Researcher: Which surface does this nanobody cover? Its target is a type II toxin-antitoxin system HipA family toxin from Caudoviricetes, possibly a single domain.

Target: MLEHNWKYERYKDEYLGKSHKFLENELNYYTKKLDKLQHKLEINRKNMTYINKYFNRMSERKYLWKINAIEEILNEYNSKYKLGSVL

Starting nanobody: QVQLQESGGGLVQAGGSLRLSCAASGTTVRIADAGWYRQAPGKEREFVATILEGDVTEYADSVKGRFTISRDNAKNTVYLQMNSLKPEDTAVYYCAVLLDDDDGTYYWGQGTQVTVSS

This is the structural model for those sequences.
């Protein structure tokens, strides 16, 4: 699993207090970004230089941190409202 | 079309400082992620520093505490402040950026020479 460190917490702070709708839109956006990047990395696996792969992996980690942070916040939100009633 | 303009390289004595700049032109799209890489003669290009969205930074161990990556989003420009330079920092320094567009296009600069004399 992706390491939860100060970089993850930085991205989580960006999303705290945002509306459910905003978070859903951001989740969709970064999921699409991640899918495109992972596809590019797979089809170029043998032909991509180490340095190009390294830079792409930095962005991949960013997308994963953002996605995981948004999912954590949405999960906490849904759990809290399930206990307290309606969204 | 998008172009990266690197500047700020040069000759400097050991212990000195330089500030590299990398400006993205030919686009209104902002830089999402950026990095600096370097290549010394006879060696492979290596990672130096990166700055991701939210000013999340990472550094190679060899430059931690001496180099600082930063950016000015209004100027679409990324910087590398290099302090306490050593002869082993001598290399061509390359800027790389990911623009914040739908396709996630990566661009590389042509490089700027940094030479650190003893």

Modeller: A mostly helical face, where the target's Ile51, Tyr54, Phe55 and Met58 form a hydrophobic patch alongside many lysines and arginines. Numbering is sequential along each chain, with no antibody scheme. Every structure and binding outcome here is a computed prediction, not a measurement.

Researcher: The binder's Glu58, in CDR2, forms salt bridges with target Lys7 and Arg61 and rests against Met58. Does Glu58→Lys reduce binding?

Modeller: Yes, predicted binding falls sharply, and no reliable pose emerges. Lysine probably turns attraction to those basic residues into repulsion. The starting nanobody remains the parent, the best design so far, on which each replacement is made and judged.

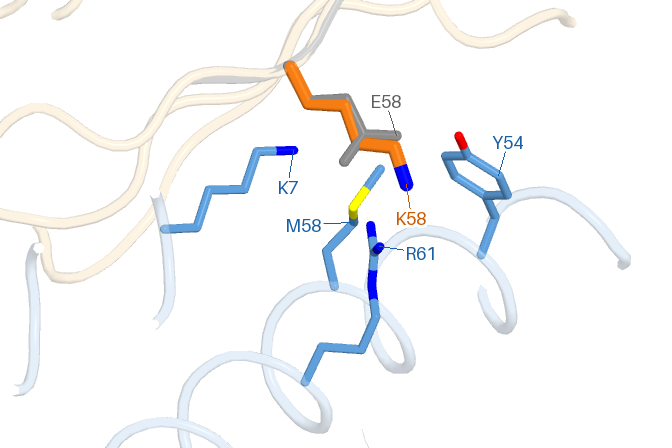
Glu58→Lys overlaid on the parent's pose, with the old side chain gray, the new one orange, and target Lys7, Met58 and Arg61 blue. Dashes in these pictures mark polar contacts in a single prediction; the text goes by what most predictions agree on, which may be fewer bonds.

Researcher: Glu53 in CDR2 pairs with target Lys62, lies against Lys66 and hydrogen-bonds through its backbone to Tyr11. Before I order Glu53→Lys, does it hurt binding?

Modeller: Yes, modelled binding suffers badly. The binder cannot be placed with confidence, plausibly because a positive charge now faces the target's lysines.

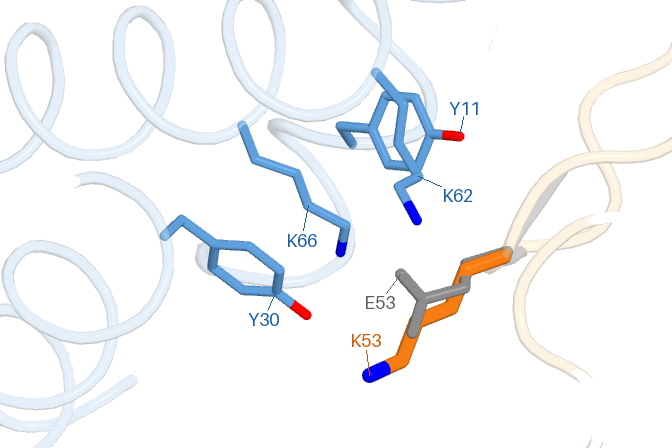
Glu53→Lys on the parent's pose, near target Tyr11, Lys62 and Lys66.

Researcher: Assess whether Glu53→Asp, shortening the acid that pairs with target Lys62, damages binding.

Modeller: It does; predicted binding is far worse. Aspartate keeps the backbone bond to target Tyr11 but pairs with Lys66 instead of Lys62. Charge alone seems insufficient without glutamate's reach.

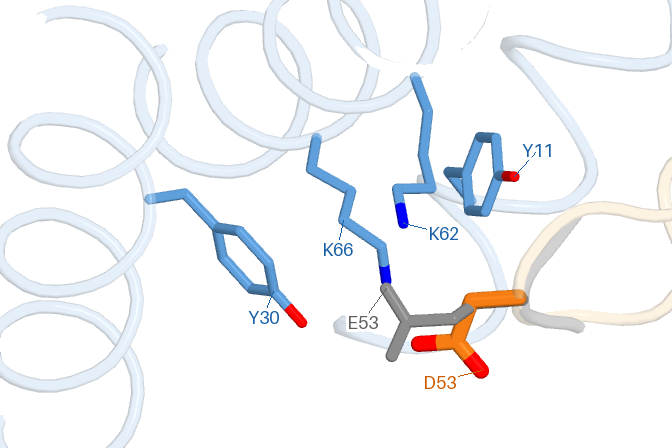
Glu53→Asp with target Tyr11, Lys62 and Lys66.

Researcher: Asp33 in CDR1 hydrogen-bonds to target Ser59 and forms a salt bridge with Lys62. Would Asp33→Glu help or hurt?

Modeller: Hurt, severely, in the prediction, which finds no dependable pose. The extra methylene may push the carboxylate past the spot where it can meet both partners.

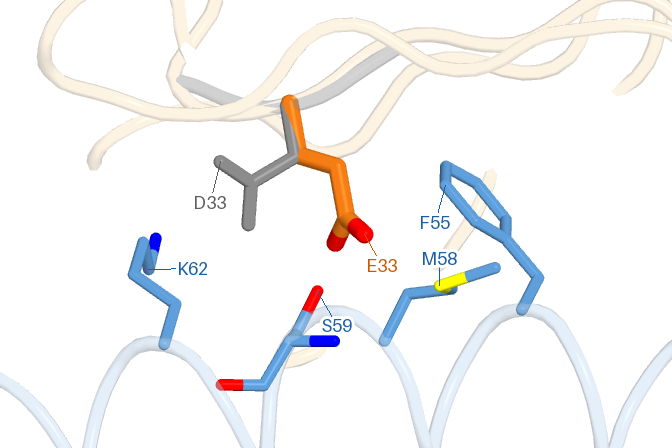
Asp33→Glu on the parent's pose, beside target Ser59 and Lys62.

Researcher: Leu98 in CDR3 only grazes target Phe55, Ser59, Lys62 and Tyr63. Does Leu98→Gln reduce binding?

Modeller: Yes, it reduces predicted binding. Glutamine sits against target Phe55, but binder Asp33 and Asp100 lose their hydrogen bonds to target Ser59 and Tyr29. A polar group here may unsettle its neighbours.

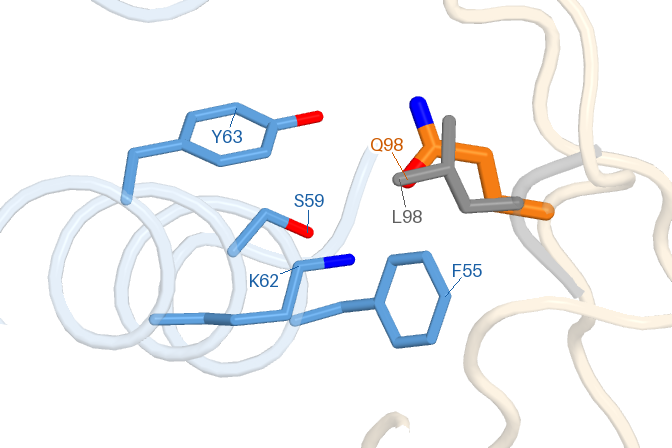
Leu98→Gln among target Phe55, Ser59, Lys62 and Tyr63.

Researcher: Asp33→Val puts a nonpolar group where the acid meets target Ser59 and Lys62. Before it goes on the order sheet, does it hurt?

Modeller: Yes, computed binding suffers greatly, with no convincing placement. Valine can supply neither the hydrogen bond nor the salt bridge, which likely explains it.

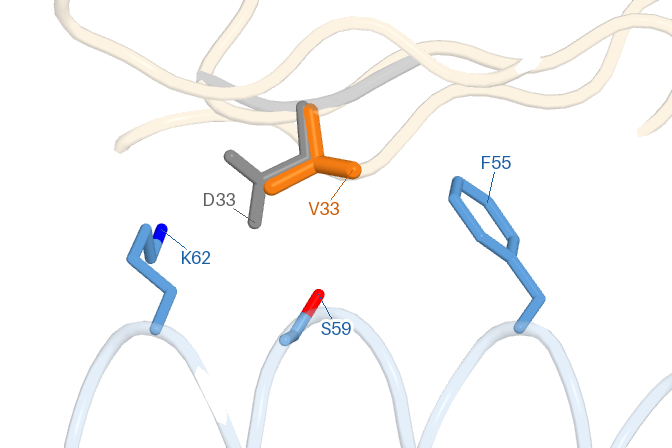
Asp33→Val on the parent's pose, near target Phe55, Ser59 and Lys62.

Researcher: Ala96 in CDR3 rests on target Phe55. Assess whether Ala96→Val damages binding.

Modeller: It does; predicted binding suffers. Valine still meets Phe55, and binder Glu58 and Gly104 gain hydrogen bonds to target Tyr54 and Lys40. The contacts don't explain the decline, though crowding is possible.

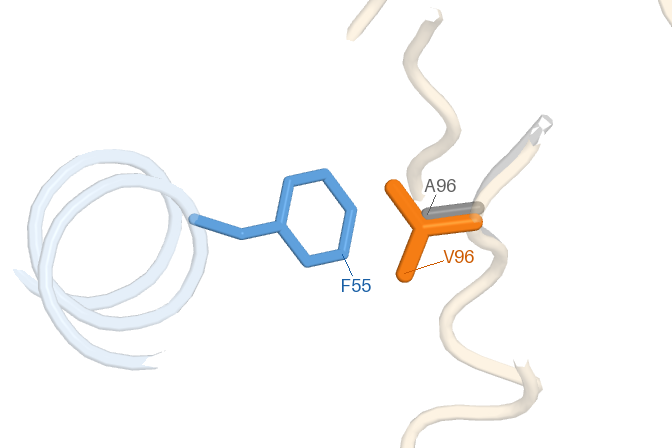
Ala96→Val beside target Phe55.

Researcher: Would Glu53→Arg, at the position paired with target Lys62, help or hurt the interaction?

Modeller: Hurt, by a wide predicted margin, leaving the pose uncertain. Arginine has length, but its charge presumably opposes target Lys62 and Lys66, as lysine's would.

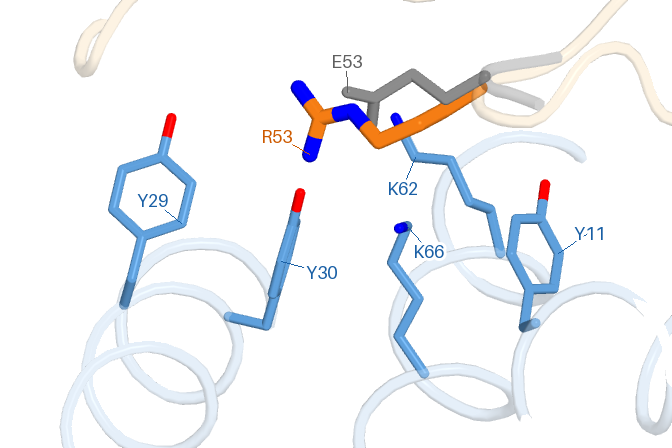
Glu53→Arg on the parent's pose, near target Tyr11, Lys62 and Lys66.

Researcher: Asp33→Gly removes the side chain that engages target Ser59 and Lys62. Does it reduce binding?

Modeller: Yes, modelled binding drops steeply, and no trustworthy pose appears. Since glycine adds no bulk, the missing carboxylate is the likely cause.

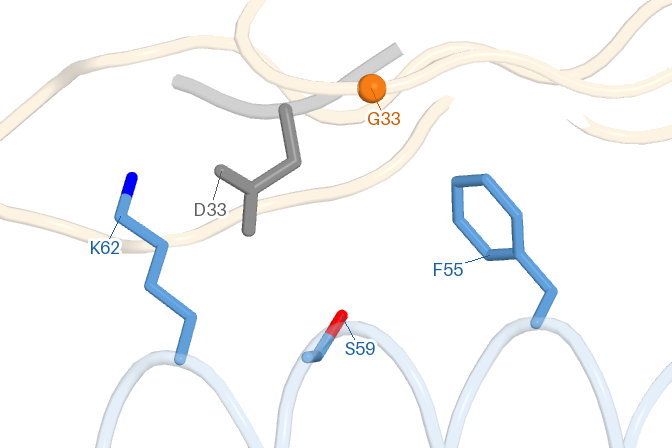
Asp33→Gly with target Phe55, Ser59 and Lys62.

Researcher: The backbone of Asp101 in CDR3 hydrogen-bonds to target Lys33. Before I order Asp101→Trp, does it hurt binding?

Modeller: Yes, predicted binding suffers heavily. Tryptophan hardly reaches Lys33. Binder Asp103 picks up that lysine, but Asp100 and Asp102 lose hydrogen bonds to target Tyr29 and Lys36, suggesting that aspartate helps set the loop's shape.

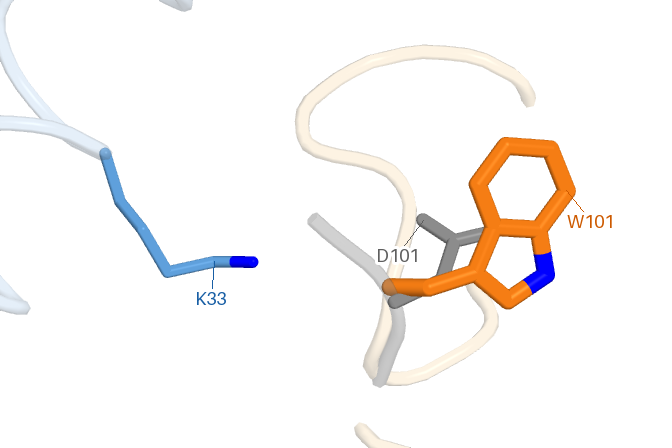
Asp101→Trp beside target Lys33.

Researcher: Gly54 in CDR2 makes a backbone hydrogen bond to target Arg10. Assess whether Gly54→His damages binding.

Modeller: It does; computed binding is much poorer, with no settled pose. The imidazole ring may be too bulky this close to the target's helix.

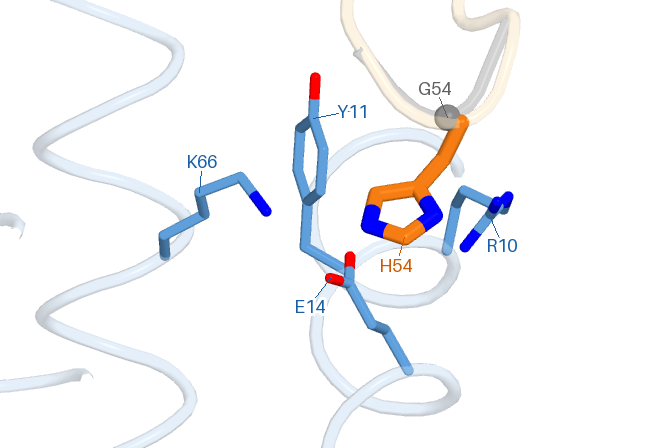
Gly54→His on the parent's pose, near target Arg10, Tyr11 and Glu14.

Researcher: Val97 in CDR3 just brushes target Phe55. Would Val97→Arg help or hurt?

Modeller: Neither, really, in the prediction, so the parent stays. Arginine finds no lasting partner and probably points away from the interface. The backbone bond to target Lys33 passes from binder Asp101 to Asp100.

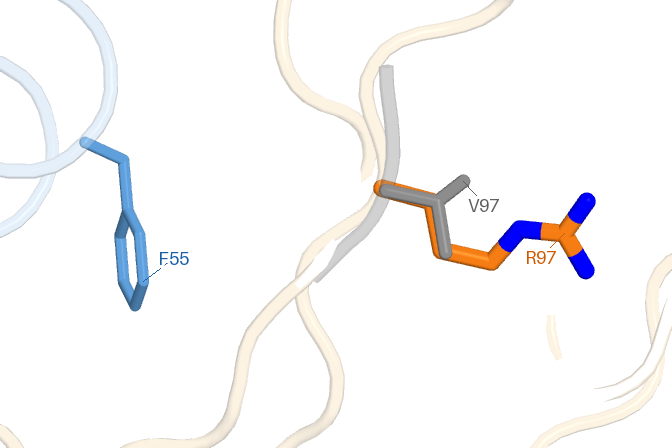
Val97→Arg with target Phe55.

Researcher: Leu52 in CDR2 nestles against target Met58 and Lys62. Does Leu52→Ile reduce binding?

Modeller: Yes, predicted binding is far weaker, and the placement becomes unreliable. The size is unchanged, so branching nearer the backbone may be what spoils the fit.

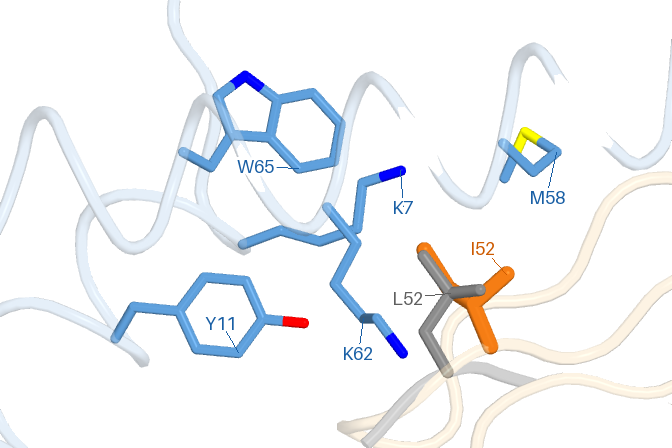
Leu52→Ile among target Met58, Lys62 and Trp65.

Researcher: Asp103 in CDR3 skims target Lys33 and Lys36. Before I add Asp103→Pro to the order, does it hurt?

Modeller: No, it's predicted to be essentially neutral, and it isn't kept. Proline lies against target Lys33, Lys36 and Leu37, and its backbone bonds to Lys40. Binder Asp100 and Asp102 gain salt bridges while Asp101 and Asp102 lose backbone bonds, so the changes may cancel.

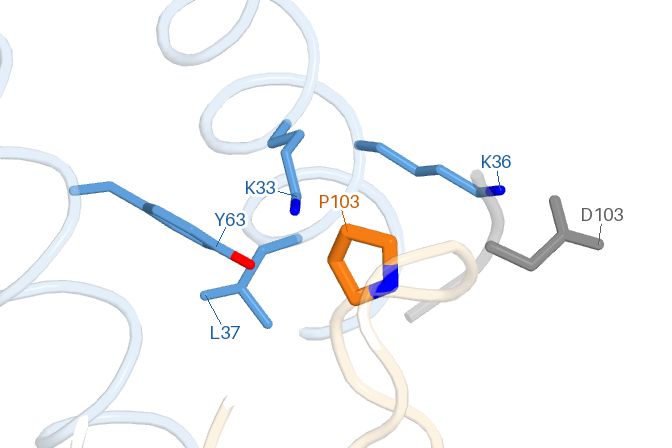
Asp103→Pro, with the parent laid onto the new pose, near target Lys33, Lys36 and Leu37.

Researcher: Assess whether Asp33→Trp, placing a large ring where the acid contacts target Ser59 and Lys62, damages binding.

Modeller: It does; modelled binding suffers severely, without a credible pose. Together with glutamate, valine and glycine, this suggests the site needs both aspartate's charge and its length.

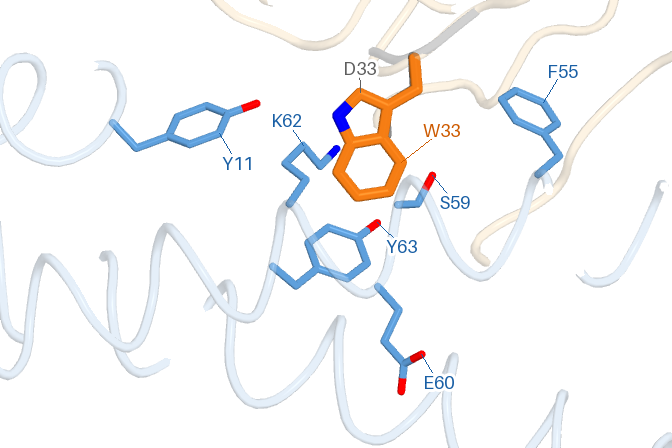
Asp33→Trp on the parent's pose, near target Ser59, Lys62 and Tyr63.

Researcher: Thr57 in CDR2 has only glancing contact with target Trp6 and Lys7. Would Thr57→Tyr help or hurt?

Modeller: Help: predicted binding improves, and this design becomes the parent. Tyrosine leans on target Trp6, and the binder's framework Tyr37 gains contact with target Tyr54. The added aromatic packing apparently outweighs binder Glu58 losing its hold on target Lys7 and Met58.

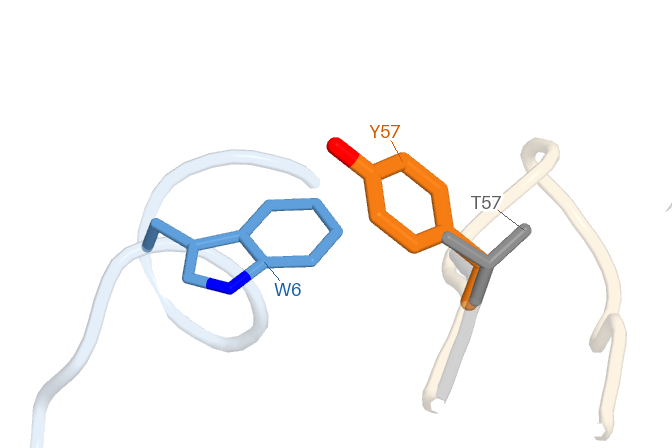
Thr57→Tyr beside target Trp6.

Researcher: In this parent, binder Asp101 still bonds through its backbone to target Lys33. Does Asp101→Gly reduce binding?

Modeller: Yes, computed binding falls a long way. Glycine scarcely meets Lys33, which turns to binder Asp102 and Asp103, and binder Asp33 loses its bond to target Ser59. As with tryptophan, removing aspartate seems to rearrange the loop, so a backbone contact can still depend on the side chain.

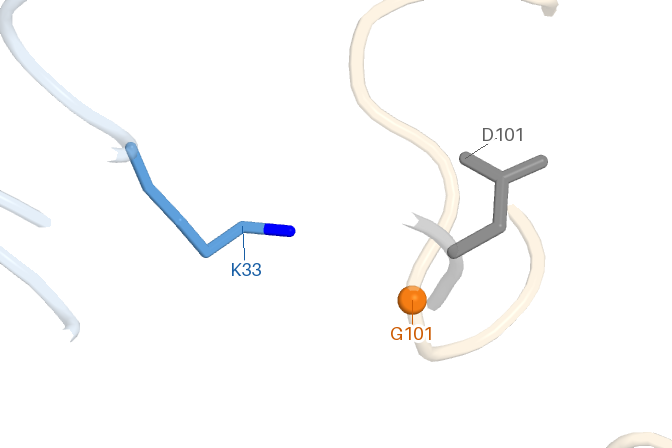
Asp101→Gly beside target Lys33.

Researcher: Gly104 in CDR3 lightly touches target Lys40. Before I order Gly104→Asn, does it hurt binding?

Modeller: No, it's predicted to help, and it joins Tyr57 in the parent. Asparagine hydrogen-bonds to target Tyr63 and the backbone of Lys33, rests on Leu37, and bonds to Lys40 through its own backbone. Its amide, both donor and acceptor, probably anchors the loop. Binder Asp100 also gains a salt bridge to target Lys33, though binder Asp102 and Tyr106 give up hydrogen bonds.

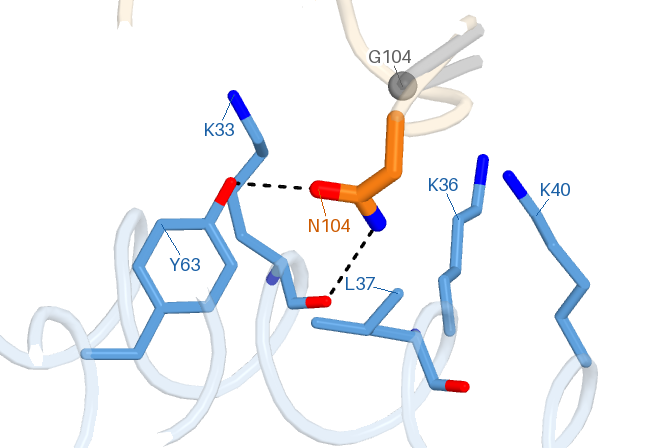
Gly104→Asn among target Lys33, Leu37, Lys40 and Tyr63.

Researcher: Binder Gly54 retains its backbone bond to target Arg10. Would Gly54→Pro help or hurt?

Modeller: Neither, really; predicted binding is about level, so the parent stands. Proline trades that bond for packing against target Tyr11. Binder Glu53 and Asp55 gain salt bridges to target Lys66 and Arg10, while binder Asp100 loses its bridge to target Lys33. Compact proline seems to fit where histidine does not.

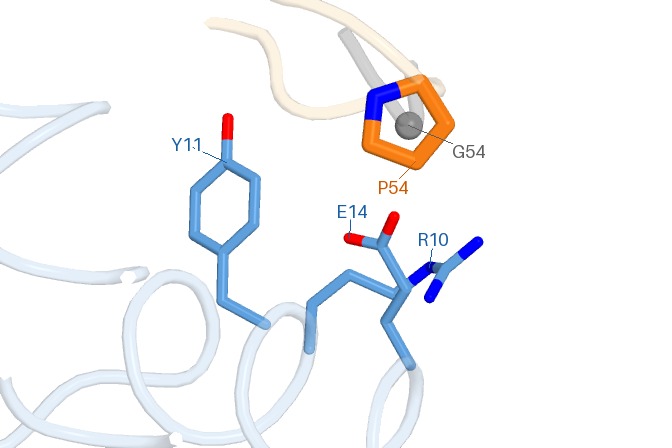
Gly54→Pro with target Arg10, Tyr11 and Glu14.

Researcher: Which design comes out best overall?

Modeller: Thr57→Tyr/Gly104→Asn, with far better predicted binding than the start and a confidently modelled interface.

Its sequence: QVQLQESGGGLVQAGGSLRLSCAASGTTVRIADAGWYRQAPGKEREFVATILEGDVYEYADSVKGRFTISRDNAKNTVYLQMNSLKPEDTAVYYCAVLLDDDDNTYYWGQGTQVTVSS

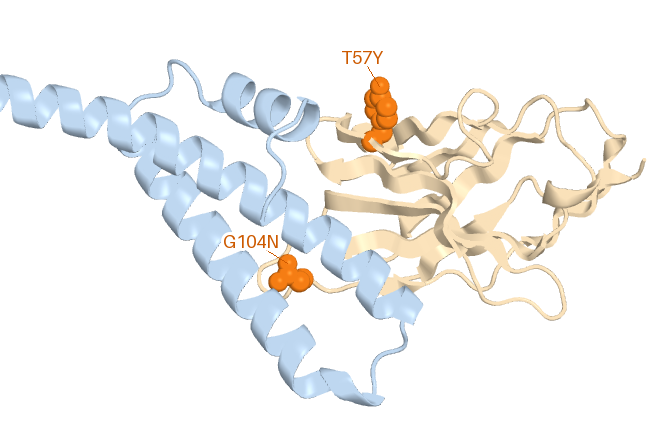
The final complex, with the target pale blue, the binder pale orange and the Thr57→Tyr/Gly104→Asn side chains as orange spheres.

Researcher: What does this target want from a binder?

Modeller: The predictions favor acids of the right length facing its basic residues: binder Asp33 and Glu53 at target Lys62, and binder Glu58 at target Arg61. They also favor keeping the binder's Asp101, probably for loop shape.

Over the hydrophobic patch, they favor closely fitting nonpolar side chains, with binder Leu52 against target Met58, and binder Ala96 and Leu98 against target Phe55. The binder's Tyr37, Phe47, Tyr106 and Trp108 cover that patch too, although no replacement tests them. The gains come where the binder has little contact to begin with: an aromatic ring at position 57 reaches target Trp6, and a small amide at 104 links target Lys33 and Tyr63.

In the binder, the predictions argue against positive charge at 53 or 58, a bulky side chain at 54, polar glutamine at 98, and giving up aspartate at 33 or 101. They also disfavor seemingly conservative replacements at 33, 52, 53 and 96, where length and branching appear to matter along with chemical class.